Biochemist: The target is the bacterial transcriptional regulator MraZ.

Target sequence: MFSGRYNHSIDDKGRVKVPQKIKDSLVSVYDNTAIVITNLDKCLVAYPTEEWRKLEEKALKLPSMQKNVLEFLRYFFSGAEEVEFDKMDRMHISQSLKISGNLNKEVVFVGIINRFEIWDRDLWDANFEGAKSNFESIAATMSQVGF

Starting minibinder: SSSSSSNFLQKMKAMAQDFISFVQEKLKNGEMSSEDVMEMVEDFTDFAWDMIFMFMAQIAASGDSESAEDAEEMAKEMAEMIKEFKEEIKKLLQ

Structural biologist: Every structure and outcome here is a computed prediction, with no laboratory measurement behind it.

Biochemist: Round one is F47Y+I52H+F55M in the binder. F47 sits among target L55, K58, A59, L62, F72 and L73. I52 touches target M142 and F147, and F55 meets target L40 and D41. What happens?

Structural biologist: The set is predicted to be severely damaging. No reliable binding arrangement emerges. Polar groups may suit these greasy surfaces poorly, but no single replacement can be blamed.

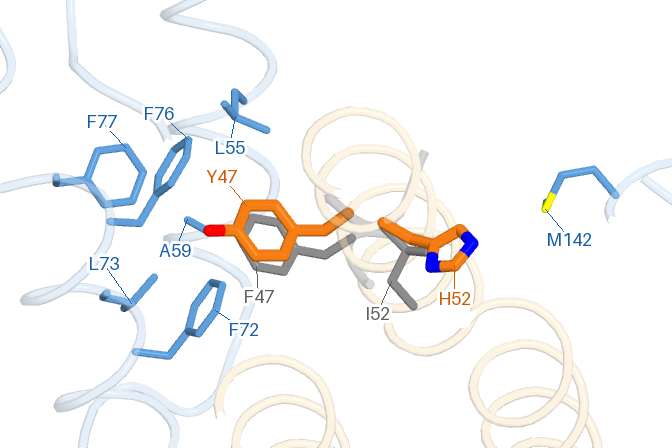
F47Y+I52H near target L55, F72 and M142, with old side chains gray, new ones orange and target residues blue. These views use one predicted model apiece and draw its polar contacts as dashes; only those that persist from model to model count as bonds in the text.

Biochemist: What about F22M+E72I? F22 touches target P63 and Q66, while E72 hydrogen-bonds to target S137 and T141.

Structural biologist: This pair is predicted to destabilize the complex. Both positions keep their neighbors, but isoleucine cannot make glutamate's hydrogen bonds, a plausible cost.

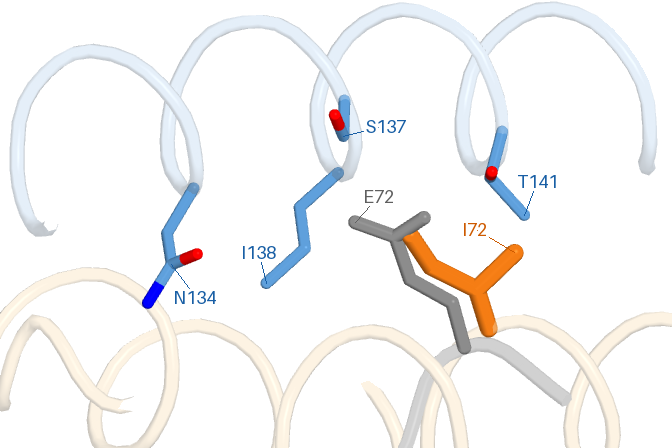
E72I beside target S137, I138 and T141.

Biochemist: Still on the starting design, how does N7K+D43N fare? N7 rests against target Y75, and D43 against target K61.

Structural biologist: It is predicted to be advantageous and becomes the best design so far. K7 still touches target Y75, while N43 adds a hydrogen bond to target K58's backbone. That bond may outweigh binder D46's lost salt bridge to the same lysine, though either replacement could be responsible.

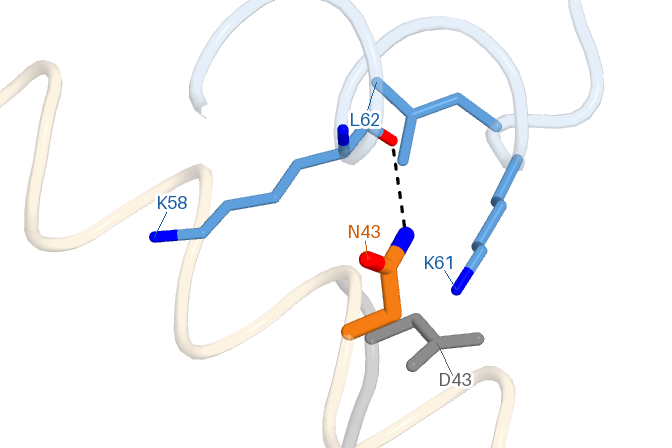
D43N beside target K58, K61 and L62.

Biochemist: With those carried forward, next comes M12F+F22I+F53M. M12 contacts target F72, F22 contacts target P63 and Q66, and F53 only grazes target M142.

Structural biologist: They are predicted to destabilize the complex greatly. F12 keeps its partner and M53 settles against target M142, but I22 loses target P63. An aromatic ring may cover that proline better, though such modest changes hardly explain the drop.

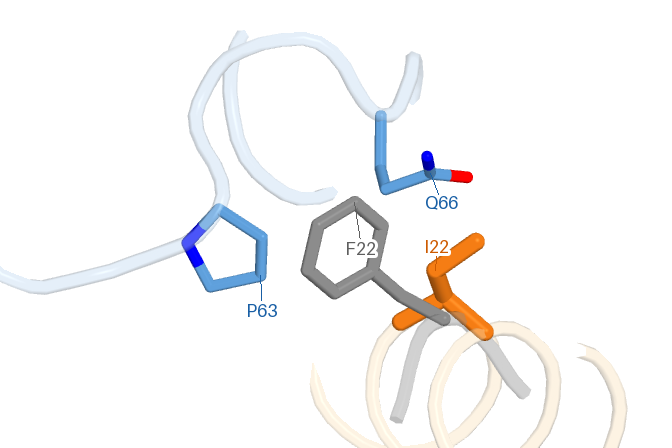
F22I beside target P63 and Q66.

Biochemist: And F47E+A68Y? F47 occupies the target pocket around L55, L62 and F72, and A68 touches target N134.

Structural biologist: That is predicted to be very damaging. The binder has no dependable placement, possibly because burying a charge among nonpolar side chains is costly.

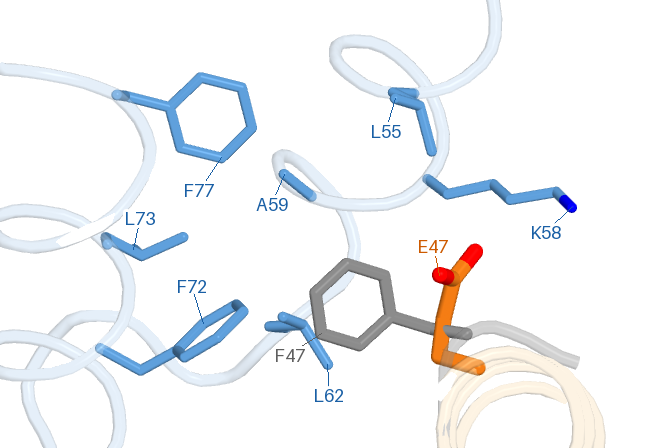
F47E among target L55, L62 and F72.

Biochemist: Round six is F22Y+M51I. F22 lies against target P63 and Q66, and M51 against target L55, F72 and F76.

Structural biologist: The pair is predicted to be tolerated, without gain, so it is not kept. Y22 preserves both contacts, while I51 loses target L55 but retains the two phenylalanines. Conserving aromatic and hydrophobic character probably suffices.

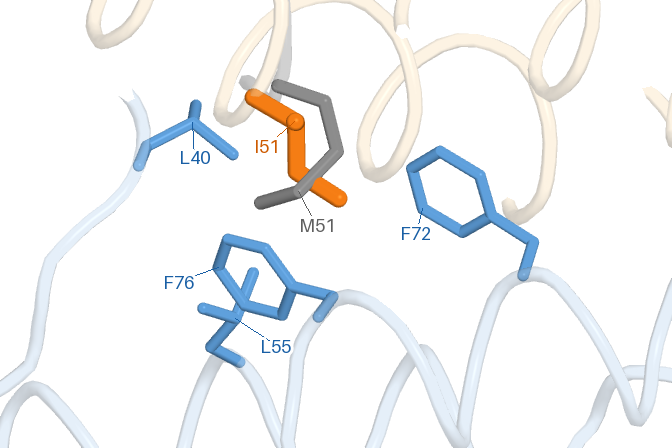
M51I near target L55, F72 and F76.

Biochemist: What does F47V+D50Y do? F47 fills its pocket, and D50 forms a salt bridge with target K58.

Structural biologist: It is predicted to destabilize the complex sharply, leaving no trustworthy model of the contacts. Valine probably underfills the pocket, and tyrosine lacks the charge for that bridge.

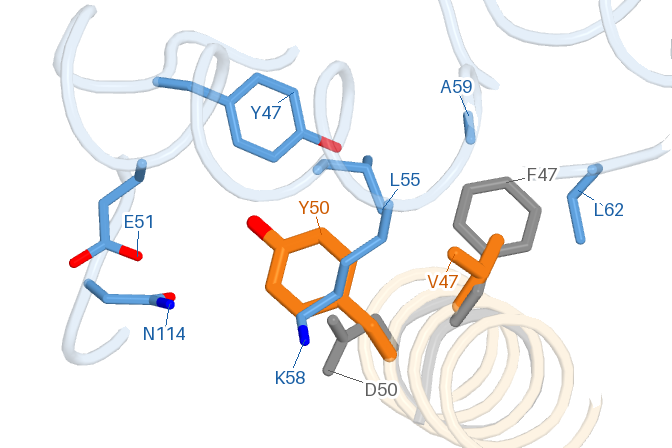
F47V+D50Y near target L55, K58 and L62.

Biochemist: How about S6K+S62A? S6 has no consistent partner. S62 touches target K42, and its backbone hydrogen-bonds to target N127.

Structural biologist: The predicted effect is neutral, and neither is adopted. K6 finds no stable partner either, and A62 keeps both interactions, presumably because neither needs the hydroxyl.

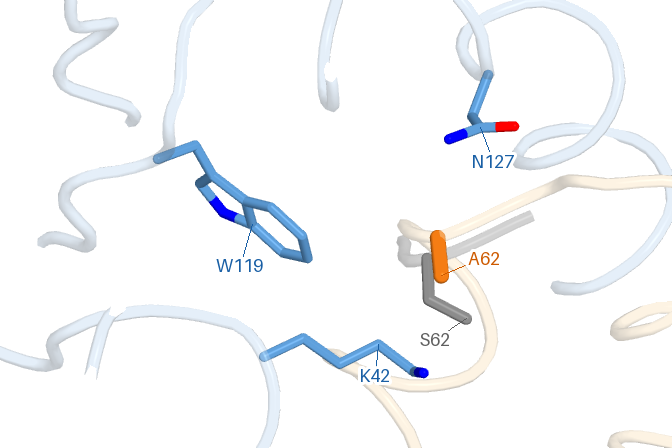
S62A near target K42, W119 and N127.

Biochemist: Next is M51Y+A60L. M51 meets target L55, F72 and F76, and A60 meets target N134, F135 and I138.

Structural biologist: Together they are predicted to be highly damaging. No convincing complex forms in the model. Both side chains grow, so crowding at either site is possible.

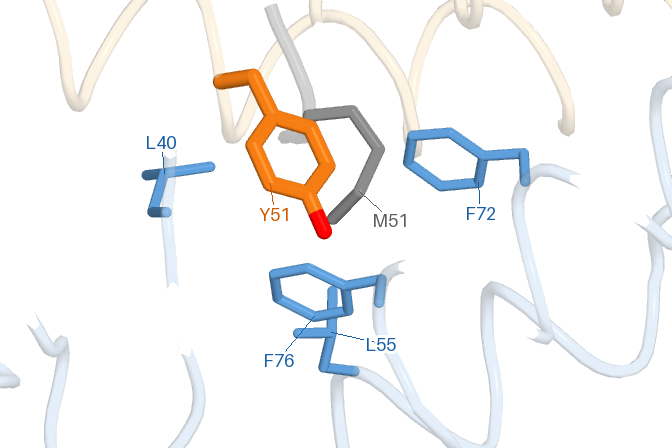
M51Y among target L40, L55, F72 and F76.

Biochemist: And M15E+D18Q+A68Y? M15 touches target V69 and F72, D18 hydrogen-bonds to target N68, and A68 contacts target N134.

Structural biologist: This trio is predicted to destabilize the complex severely, and the binder's position becomes uncertain. A charge at position 15 may suit its nonpolar neighbors poorly. A68Y also appears in a second large loss, though never alone.

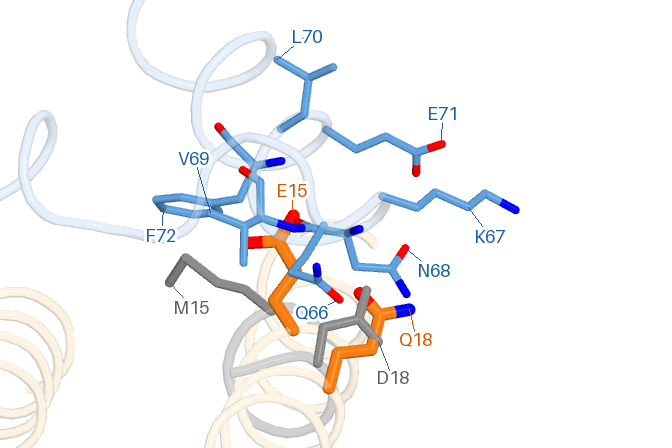
M15E+D18Q overlaid on the earlier design's pose, near target N68, V69 and F72.

Biochemist: Round eleven brings K7L+D18E+A79F. The old residues touch target Y75, N68 and V145, respectively.

Structural biologist: It is predicted to be damaging. L7 keeps its contact, E18 bonds to the backbone of target K67, N68 and V69, and F79 adds target T141. However, binder N43 loses target K58, so the larger side chains may shift the fit elsewhere.

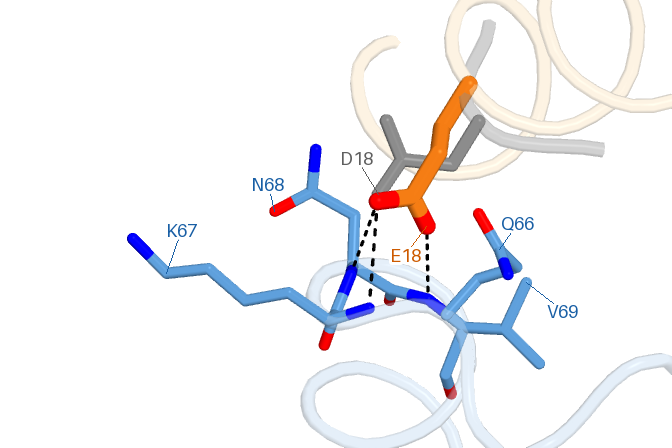
D18E beside target K67, N68 and V69.

Biochemist: What of F8E+M56E+E72L? F8 touches target L40, F72 and Y75, and M56 touches target I138 and M142. E72 hydrogen-bonds to target S137 and T141.

Structural biologist: These are predicted to destabilize the complex. E8 retains only target Y75, now with a hydrogen bond, E56 just brushes target I138, and L72 makes neither of glutamate's bonds. Each probably mismatches the polarity of its surroundings.

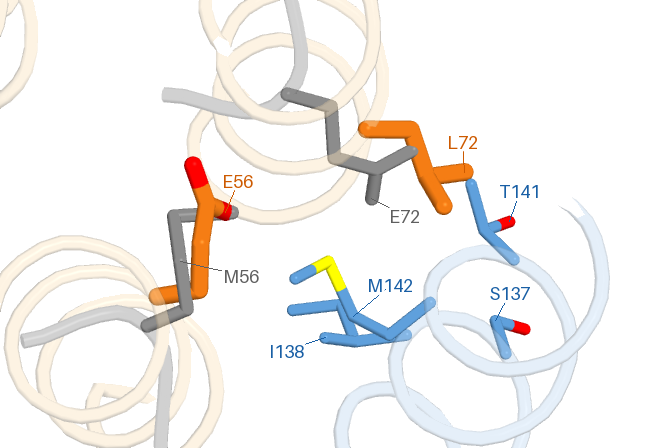
E72L+M56E near target S137, I138, T141 and M142.

Biochemist: How does M54Q+A57S+A60L fare? M54 touches target L40, Y47 and F76, A57 scarcely reaches target R115, and A60 meets target N134, F135 and I138.

Structural biologist: The combination is predicted to stabilize the complex and becomes the best design so far. Q54 hydrogen-bonds to target Y47 while touching L40 and V45, S57 bonds to target E117, and L60 lies against target F135 and I138. Pairing those polar groups may help, though the credit cannot be divided. A60L's presence here makes M51Y the likelier problem in round nine.

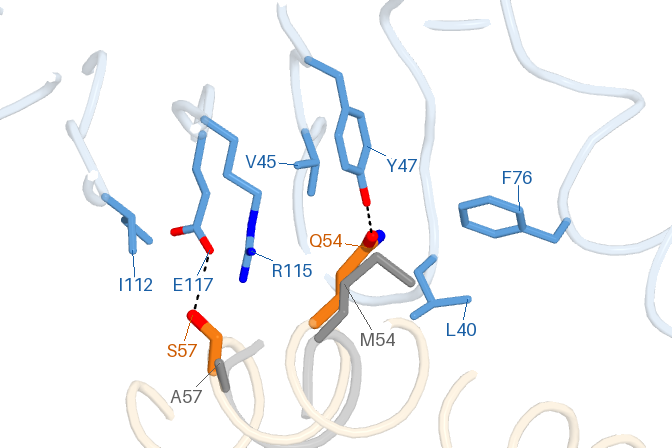
M54Q+A57S near target V45, Y47 and E117.

Biochemist: Building on that, what about F53N+S62A? F53 now touches target R115 and F147, and S62 hydrogen-bonds to target K42.

Structural biologist: They are predicted to be tolerated, leaving the best design so far unchanged. N53 keeps target F147, and A62 makes a backbone-to-backbone bond with target A131. Binder Q54 switches its bond from target Y47 to R115, so new contacts may offset the losses.

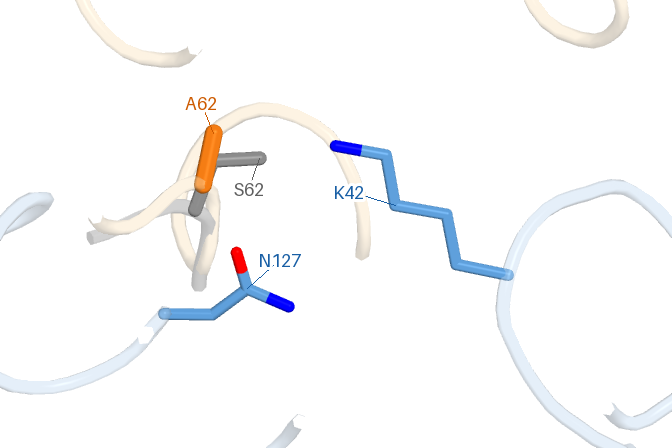
S62A near target K42 and N127.

Biochemist: And F44L+F47M+I52M? F44 touches target L62, F47's pocket now includes target F77, and I52 touches target F147.

Structural biologist: This is predicted to be strongly damaging, with no credible docking arrangement. All three stay hydrophobic, which suggests that shape matters too.

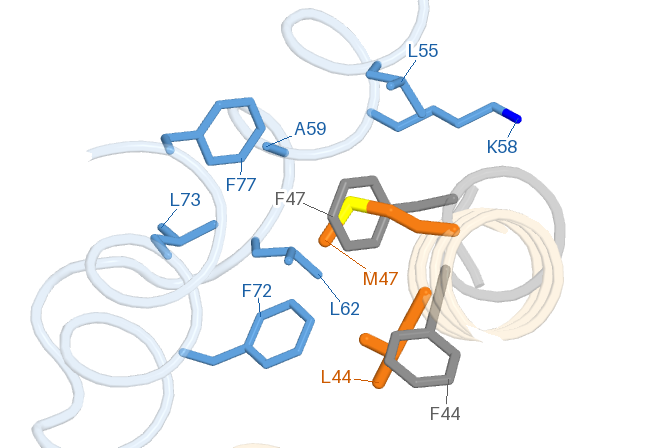
F47M+F44L near target L62, F72 and F77.

Biochemist: What happens with F19I+F22Y+Q54M? F19 touches target P63, F22 touches target P63 and Q66, and Q54 hydrogen-bonds to target Y47.

Structural biologist: The set is predicted to destabilize the complex. I19 adds target V69, Y22 keeps its partners, and M54 regains target F76 but gives up the hydrogen bond. Since F22Y is tolerated in round six, suspicion falls on that lost bond or the missing ring at position 19.

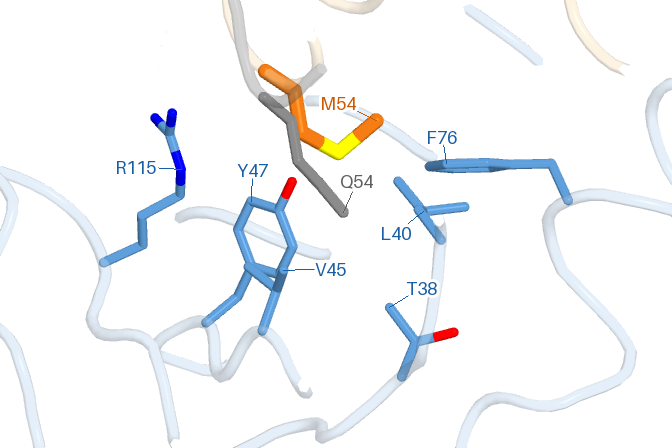
Q54M near target L40, Y47 and F76.

Biochemist: Which design is best overall?

Structural biologist: Round thirteen's, carrying N7K+D43N+M54Q+A57S+A60L. Together these are predicted to be highly advantageous over the start.

Final sequence: SSSSSSKFLQKMKAMAQDFISFVQEKLKNGEMSSEDVMEMVENFTDFAWDMIFQFMSQILASGDSESAEDAEEMAKEMAEMIKEFKEEIKKLLQ

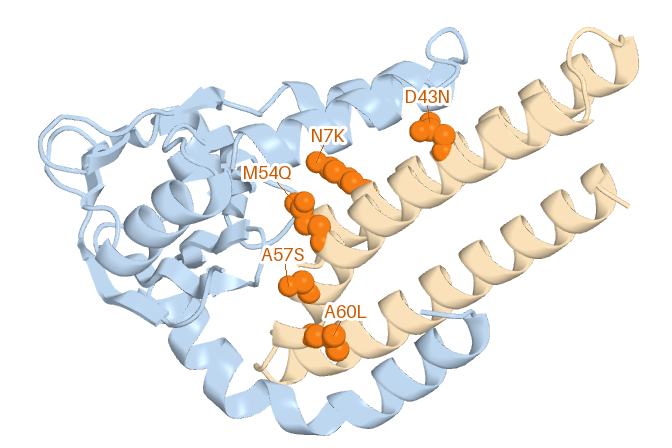
The whole final complex, with the target pale blue, the binder pale orange and side chains that differ from the start as orange spheres.

Biochemist: So what does this target want from a binder?

Structural biologist: The predictions favor a hydrophobic center with phenylalanine at binder position 47. Every variant replacing it fares far worse, although each carries other replacements. They also favor nonpolar binder residues at 8, 15 and 51 around target F72, aromatic rings at 19 and 22 against target P63, and nonpolar residues at 52, 56 and 60 along the target's stretch from F135 to F147.

Around that center, they favor matched polar partners: binder N43 and D50 with target K58, binder Q54 with target Y47, binder S57 with target E117, and binder E72 with target S137. Binder positions 6 and 62 look permissive. The predictions argue against putting charges on greasy patches, tyrosine at 51, and trading binder E72's hydrogen bonds for hydrophobic contact alone.